# Fitting an antibody to a helical face of ESAT-6

A surface that mixes hydrophobic and charged side chains poses a chemical problem: a binder must cover the former without stripping the latter of water and leaving them unpaired. Here that surface is a largely helical face of ESAT-6, a type VII secretion system (Wss) protein from Thermomonosporaceae, and the binder is an antibody Fv. All structures and binding effects described are computed, not measured.

Target sequence: MAGVLFDNPFYAKLGQAVNGVRKDAIDLERMLNSSFDVAQRAQRDPSFHSSVDNQRRQLRWALLSIVQAAEDALRNTPTKVTAEEAVLGGKGPYGSPSPW

Starting design: VH: QVQLVQSGAEVKKPGSSVKVSCKASGGNFDDSVYGWVRQAPGQGLEWVGSVIPILDMANYARKFQGRVTITADKSSNIAYMELTSLRFEDTAVYYCARIDNYEDEDGLLRLEDGVGVWGQGTTVTVSS VL: QSALTQPPSASGSPGQSVTISCTGTYNDVVIYSYVSWYQQHAGKVPKLMIFEDSKRPSGVPDRFSGSKSGNTASLTVSGLQAEDEADYYCSSRVGSLTLWVFGGGTKLTVL

In silico complex, binder last:
């Protein structure tokens, strides 16, 4: 048993969560862009349009930050673990209880 | 075809400060990351810090925190790095660096992995 | 000290393959993203050779290849040519979107 590698169940759980973050980011961007479009049609002032366009860009960077942080965490999670490492599944590698 | 053109060489005394500029032409200045990388004579590359102009957000390597300020002027498309309390060991070539973004297949904004465009470098010499 | 450790030098004869390693440290919760590799000839600006661990930008010959296993990335230069003599740096983003680190660099000599 020692040294035998098994699929890491924490990796699978985290993978599902990260996929959810990606899907939610896509959906949120679409919904907010629809609201921004309505706002720009309702107000024709060029300075208002510029302000809304800036908000769109800022939203996109915020979503990038969240999605990338989630994906980086998954990328740094081992896909395989030993039986000993699997027993530590309720605790992080740093001695803290896992939040999962 | 983005080009980054930096300000000219500087000779400074210890304890003073230097501000290096990086003019971007082509591309969308606001939506990129502008980093600064230095290289002392005979030494390796060292990341100093960066700014995201649209967010007005900068991050600095721990070694430089407290001495460096990185800013961007969106109206002129110029990024700046100011380093204060100069020491002899700050003698180096300072490069500005641009990391671009792109949209993935789902339309989400992504950041390229790595510096796509470099400035020509600015030599800063600290001597008494 | 750099958080990415590279050997200070590497060498090979024309036509041979050389591999340069880049090892991160697992200290103080440093999270590494993808690894990129840069080539720098003397007196020149660095050039991106590999990004996302193993992808090549347009114009970079396929004899440059990258890989990553665990906390170690590798750059392999096959079919070594005289113009490959340069300094090579690995790099990775740490923490947030906009903070990067470089390895200490490897001087590649073509014999």
């Amino acid at each position: 048993m020692a040294g035998v590698l098994f699929d890491n169940p924490f990796y699978a759980k985290l993978g599902q969560a990260v996929n959810g973050v990606r899907k939610d980011a896509i959906d949120l961007e679409r919904m907010l862009n629809s609201s921004f479009d309505v706002a720009q049609r309702a107000q024709r002032d060029p300075s208002f349009h510029s302000s809304v366009d800036n908000q769109r860009r800022q939203l996109r960077w915020a979503l990038l930050s969240i999605v990338q942080a989630a994906e980086d965490a998954l990328r740094n999670t081992p896909t395989k673990v030993t039986a000993e490492e699997a027993v530590l599944g309720g605790k992080g590698p740093y001695g803290s209880p896992s939040p999962w | 075809q983005v080009q980054l053109v930096q300000s000219g060489a500087e000779v400074k005394k210890p304890g003073s400060s230097v501000k290096v500029s990086c003019k971007a032409s082509g591309g969308n200045f606001d939506d990129s990351v502008y980093g600064w990388v230095r290289q002392a004579p005979g030494q390796g590359l060292e990341w100093v810090g960066s700014v995201i102009p649209i967010l007005d957000m900068a991050n600095y390597a721990r070694k430089f925190q407290g001495r460096v300020t990185i800013t961007a002027d969106k109206s002129s498309n110029i990024a700046y790095m100011e380093l204060t309390s100069l020491r002899f060991e700050d003698t180096a070539v300072y490069y500005c660096a641009r990391i671009d973004n792109y949209e993935d297949e789902d339309g989400l904004l992504r950041l390229e992995d790595g510096v796509g465009v470099w400035g020509q470098g600015t030599t800063v010499t600290v001597s008494s | 000290q750099s958080a990415l450790t590279q050997p200070p030098s590497a060498s090979g004869s024309p036509g041979q393959s050389v591999t340069i390693s880049c090892t991160g440290t697992y200290n103080d919760v440093v999270i590494y993203s993808y690894v990129s590799w840069y080539q720098q000839h003397a007196g020149k600006v660095p050039k991106l050779m590999i990004f996302e661990d193993s992808k090549r930008p347009s114009g970079v010959p396929d004899r440059f290849s990258g890989s990553k296993s665990g906390n170690t990335a590798s750059l392999t230069v096959s079919g070594l040519q005289a113009e490959d003599e340069a300094d090579y740096y690995c790099s990775s983003r740490v923490g947030s979107l906009t903070l990067w680190v470089f390895g200490g660099g490897t001087k590649l000599t073509v014999l």

Numbering runs sequentially along each chain rather than following an antibody scheme. At the start, heavy-chain V33, I52, I54, L55, L109 and L111 surround target W61. Heavy-chain acids pair with target R57 and R60, while the light chain lies along target Q68, D72, R75 and N76. Each candidate is made from the working design, the best so far, and compared with it.

## The heavy-chain loops around target W61

The first candidate combines heavy-chain I54M and E103D with light-chain D28G: essentially no change in predicted binding. The pose shifts, the methionine adds target Q58 to its contacts with R57 and W61, and the shorter acid keeps its salt bridge to target R60. Light-chain L97 loses touch with target W61. The working design stays as it is.

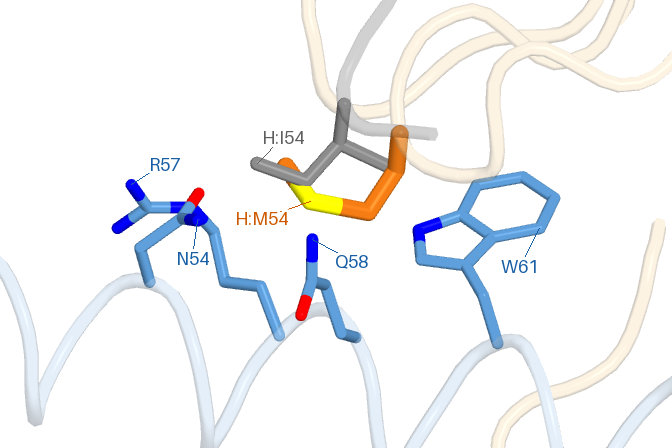
Heavy-chain I54M beside target R57, Q58 and W61, with the old side chain gray, the new one orange and target residues blue. Here and below, any dashes link polar atoms that lie close in one sampled model; the text counts only contacts that most of the models share.

Owing to heavy-chain D104S and L108D with light-chain Y26R and Y32T, the modelled complex weakens greatly. No reliable pose emerges. Heavy-chain L108 had rested against target A25, a poor neighbor for a carboxylate, but any of the four substitutions could contribute.

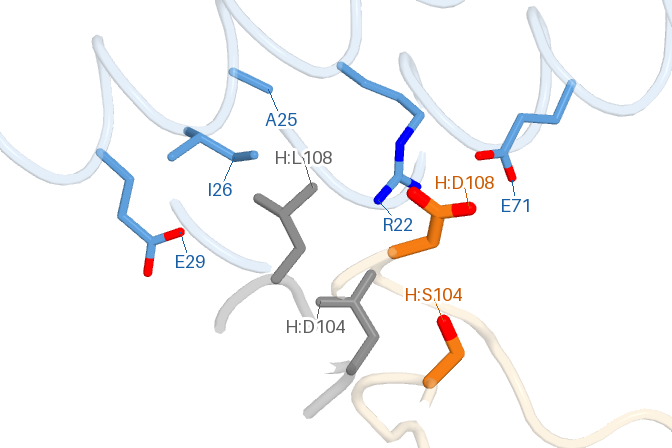
Heavy-chain L108D and D104S, overlaid on the earlier pose near target R22, A25, I26 and E29.

When introduced together, heavy-chain I54M, N101P and E103D improve predicted binding. The pose shifts, and the methionine and aspartate behave as in the first candidate. The proline sits against target W61, which the asparagine only grazed, and heavy-chain L55 reaches target A62. Proline's nonpolar ring plausibly suits the indole, although the comparison with the first candidate is imperfect because light-chain D28G is absent here. All three substitutions enter the working design.

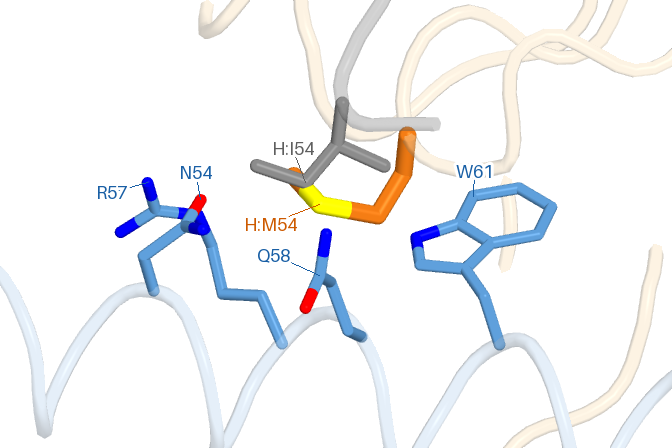
Heavy-chain I54M against target R57, Q58 and W61.

The binder bearing heavy-chain D31S and M54Q with light-chain Y34Q is predicted to engage the target less tightly than the working design. A hydrogen bond to target W61 disappears at heavy-chain position 31 and another appears at 54, but contacts with target Q58 and A62 are lost. The light-chain glutamine also lets go of target R75. The new polar contact apparently cannot repay the lost packing.

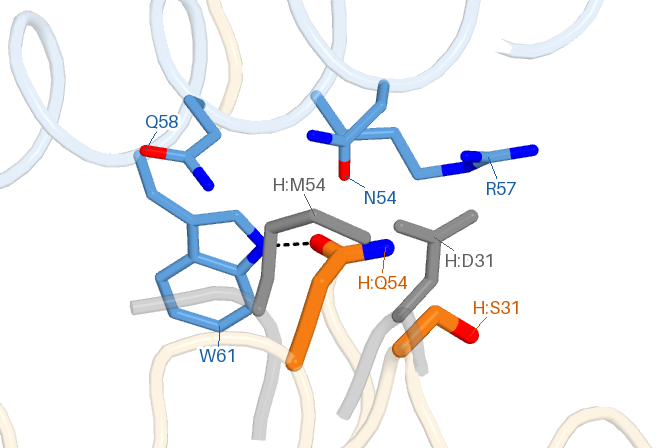
Heavy-chain M54Q and D31S near target R57, Q58 and W61.

## CDR-H3, CDR-L3 and their neighbors

The next candidate carries heavy-chain G107W and L109F with light-chain G95K, and the predicted outcome is a steep decline. The phenylalanine keeps leucine's partners, target R60, W61 and L64. The tryptophan, however, gives up glycine's backbone hydrogen bond to target R60, and neighboring loop residues lose target R22 and A25, suggesting that bulk disturbs the loop. The lysine reaches target W100, without evident benefit.

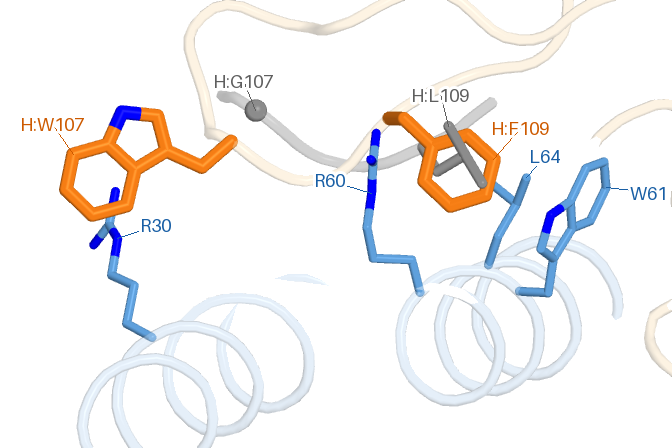
Heavy-chain L109F and G107W with target R30, R60, W61 and L64.

Heavy-chain L55Y and P101M with light-chain R93K: a worse binder, by prediction. The tyrosine gains a hydrogen bond to the backbone of target R57 but leaves A62, and the lysine only brushes target Q68. The methionine still meets target W61, yet heavy-chain D31 and L109 lose their contacts with it. Larger side chains may crowd this cluster.

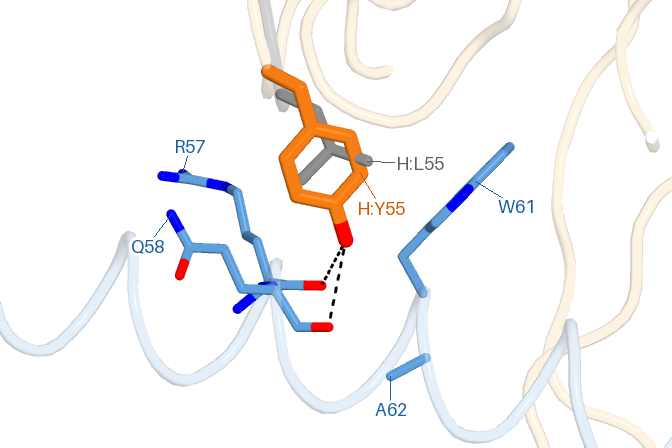
Heavy-chain L55Y near target R57, Q58, W61 and A62, with the old binder overlaid on the new pose.

Owing to heavy-chain L108T and light-chain S96R, the complex is expected to weaken sharply. Leucine had covered target A25 and I26, whereas the shorter, polar threonine scarcely reaches I26. Heavy-chain D106 also loses target I26, and heavy-chain L109 loses W61. The arginine makes only glancing contacts, so it offers little in return.

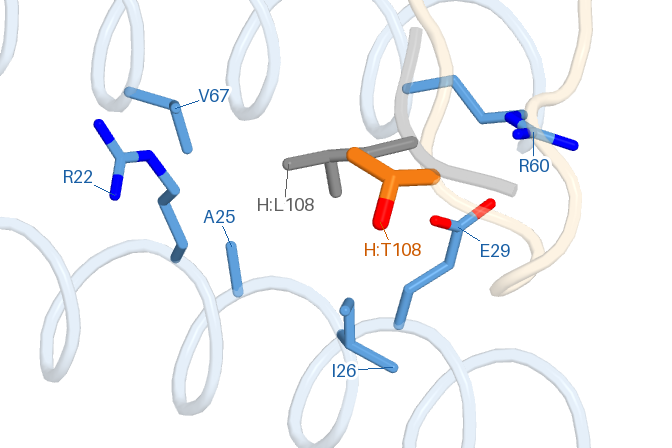
Heavy-chain L108T near target A25, I26 and E29.

When introduced into the working design, heavy-chain V33I and light-chain R93L impair predicted binding. Isoleucine meets target W61 as valine did, while leucine abandons arginine's light contact with target Q68 and D72. Losing a polar group near that acid may matter, though the contacts alone explain little.

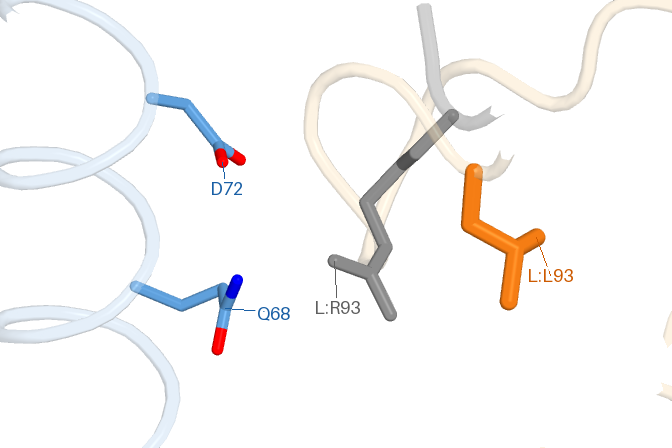
Light-chain R93L near target Q68 and D72.

The binder bearing heavy-chain L108M with light-chain V30Y and R93Q is predicted to engage the target about as tightly as the working design. Methionine trades target A25 for L63 and V67 while keeping I26, so a flexible hydrophobic side chain seems acceptable here. The glutamine stays loosely near target Q68, and the tyrosine finds no steady partner. None of these substitutions is retained.

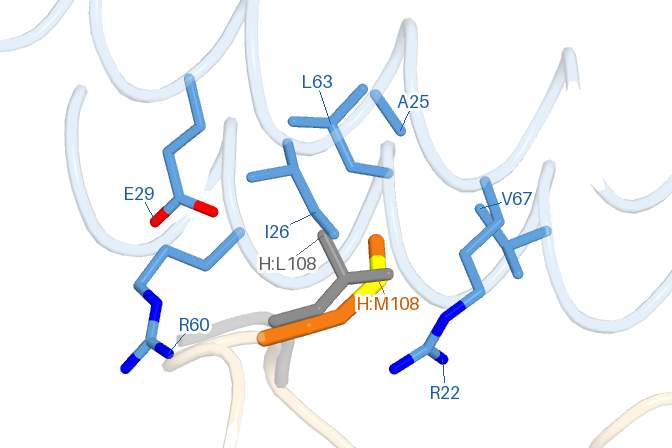
Heavy-chain L108M among target A25, I26, L63 and V67.

## The rim of the W61 cluster and the adjoining helix surface

With heavy-chain M54I and P101Y, the predicted outcome is a large decline. Both original residues lay against target W61, and the candidate yields no dependable pose. Isoleucine was accommodated in the starting design, which casts suspicion on the bulky tyrosine, but the two effects cannot be separated.

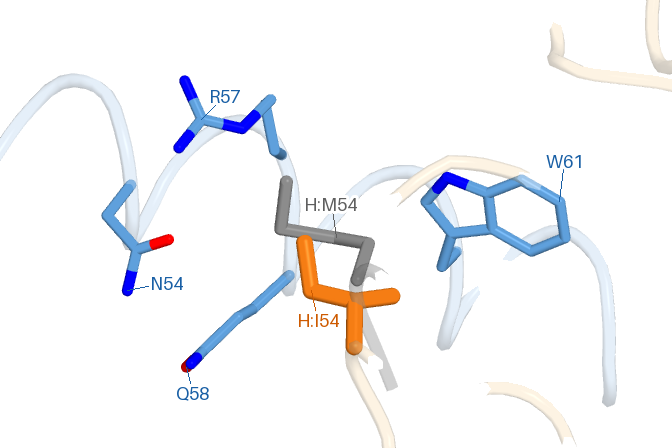
Heavy-chain M54I with target R57, Q58 and W61.

Heavy-chain S32W with light-chain L97Q: a better binder, as modelled. The glutamine leaves target L64 and S65, keeps Q68, and gains A69 and a backbone-mediated hydrogen bond to D72. An amide plausibly suits this polar stretch of helix. The tryptophan only skims target W61, as serine did, so its role is unclear. Although heavy-chain D31 loses its hydrogen bond to target W61 and heavy-chain D106 its salt bridge to target R22, both substitutions join the working design.

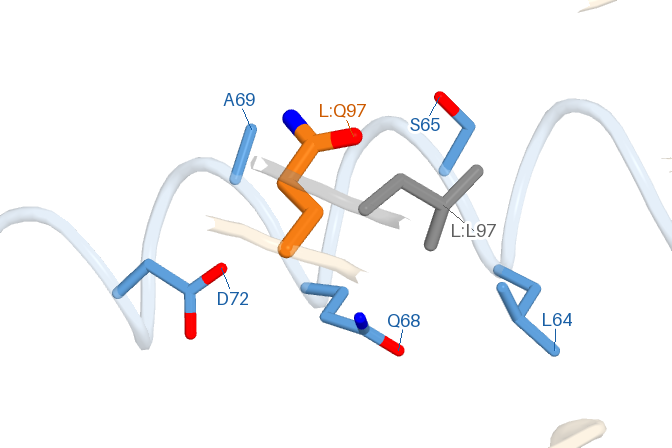
Light-chain L97Q along target L64, S65, Q68, A69 and D72.

Owing to heavy-chain D31N, M54I and L108I, the modelled complex weakens greatly. Each new residue keeps its predecessor's partners, so local contacts do not explain the result. The pose does shift, and light-chain Q97 loses its hydrogen bond to target D72. Even conservative substitutions may therefore act at a distance.

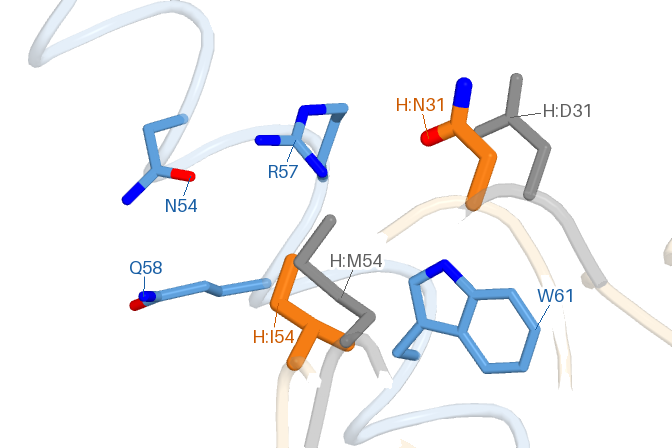
Heavy-chain M54I and D31N near target R57, Q58 and W61.

When introduced together, heavy-chain L111V and light-chain S33Y and Q97H impair predicted binding. The valine keeps target W61 and L64 and adds a backbone hydrogen bond to Q68. The tyrosine bonds to target D72 as well as R75, and the histidine exchanges target A69 for L64. These contacts do not account for the decline: more hydrogen bonds need not mean a better fit.

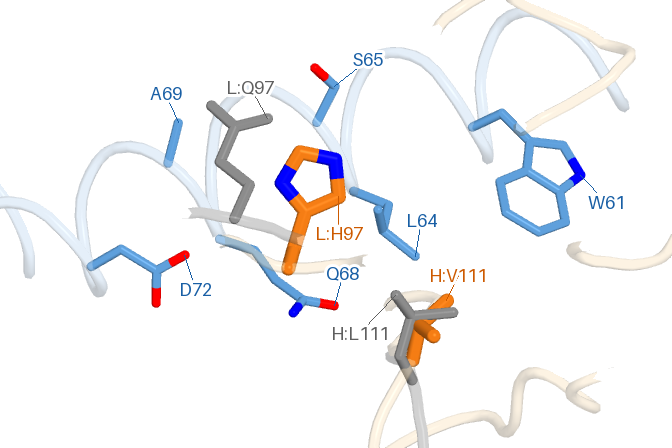
Light-chain Q97H and heavy-chain L111V with target W61, L64, Q68, A69 and D72.

## The target's arginines and CDR-L1

The binder bearing heavy-chain L55D and D103F with light-chain Y26T is predicted to engage the target far less tightly than the working design. It has no trustworthy pose. The substitutions put a charge where leucine covered target W61 and A62, remove the acid paired with target R60, and shrink a side chain that met target Y94. Each is a plausible cost.

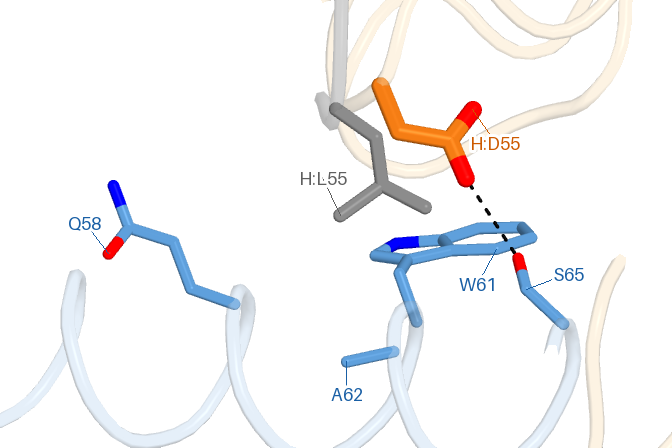
Heavy-chain L55D near target Q58, W61, A62 and S65.

Another candidate takes heavy-chain D31R, V33Y and D103Y with light-chain D28Q, and predicted binding falls steeply. Again the pose is unresolved. Target R60 loses its acidic partner, the new arginine may repel target R57, and tyrosine may be too large for valine's place beside target W61.

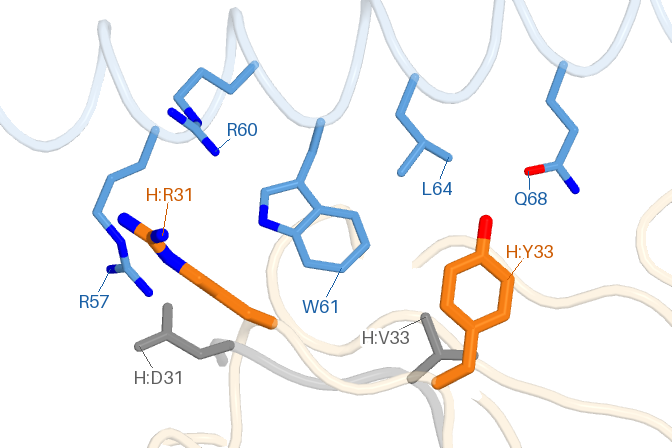
Heavy-chain D31R and V33Y, overlaid on the earlier pose near target R57, R60 and W61.

Heavy-chain D103L with light-chain Y26L and S33G: a worse binder in the prediction. The heavy-chain leucine still touches target R60 but cannot pair with its charge. The light chain loses both its contact with target Y94 and its hydrogen bond to target R75, so the cost may be shared.

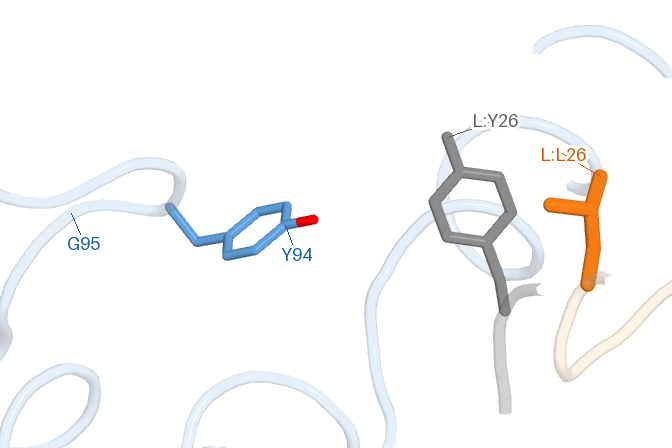
Light-chain Y26L near target Y94 and G95.

Owing to light-chain D28G, V30G, Y32D and T98S, the complex is predicted to strengthen. Tyrosine had lain against target R75 and T79, whereas aspartate only brushes Y11 and R75. The glycines and serine make little or no contact, but light-chain R93 now settles against target Q68. Smaller side chains may let the loops seat better, and an acid may suit target R75, though no single substitution can be credited. All four are carried forward.

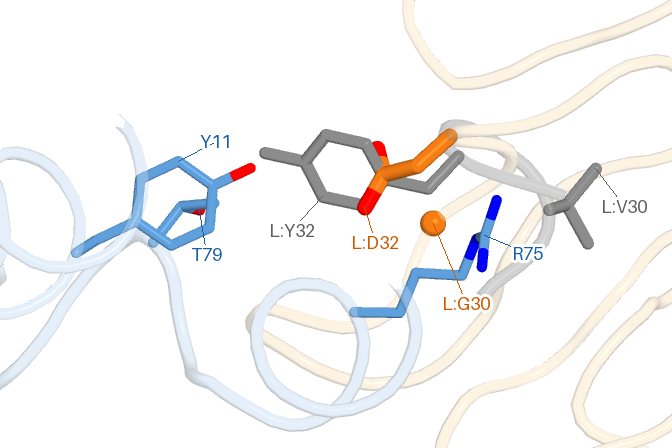
Light-chain Y32D and V30G near target Y11, R75 and T79.

## The assembled interface

This last working design is the best overall. It carries heavy-chain S32W, I54M, N101P and E103D with light-chain D28G, V30G, Y32D, L97Q and T98S. Its predicted binding is far better than that of the starting design, although the modelled interface is only moderately certain.

Final design: VH: QVQLVQSGAEVKKPGSSVKVSCKASGGNFDDWVYGWVRQAPGQGLEWVGSVIPMLDMANYARKFQGRVTITADKSSNIAYMELTSLRFEDTAVYYCARIDPYDDEDGLLRLEDGVGVWGQGTTVTVSS VL: QSALTQPPSASGSPGQSVTISCTGTYNGVGIDSYVSWYQQHAGKVPKLMIFEDSKRPSGVPDRFSGSKSGNTASLTVSGLQAEDEADYYCSSRVGSQSLWVFGGGTKLTVL

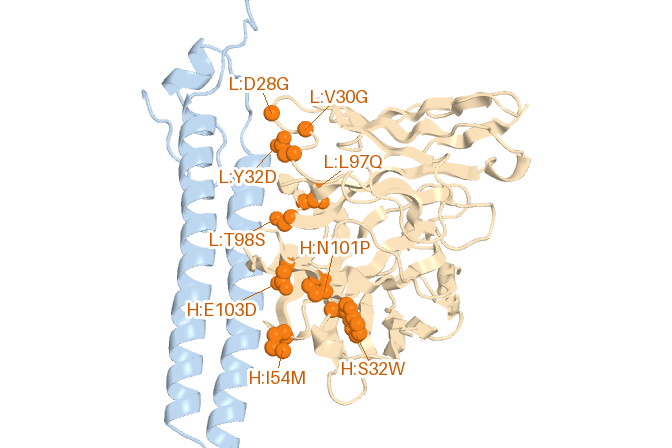
The whole final complex, with the target pale blue, the binder pale orange and side chains that differ from the start as orange spheres.

The predictions favor a nonpolar enclosure for target W61, built from heavy-chain V33, I52, M54, L55, P101, L109 and L111. Heavy-chain position 108 covers a second hydrophobic patch around target I26, where leucine or methionine appears suitable.

Around these patches, the predictions favor paired charges: heavy-chain D31 with target R57, heavy-chain D103 with target R60, heavy-chain R110 with target E71, and light-chain R93 with target D72. Polar residues appear to suit light-chain positions 93 and 97 near target Q68. Small side chains are accommodated at light-chain positions 28 and 30, while light-chain N27 hydrogen bonds to the backbone of target K80.

The changes to avoid, all inferred from combined substitutions, are removing the acid at heavy-chain position 103, putting charge or larger rings into the cluster around target W61, and placing polar or β-branched residues at heavy-chain position 108.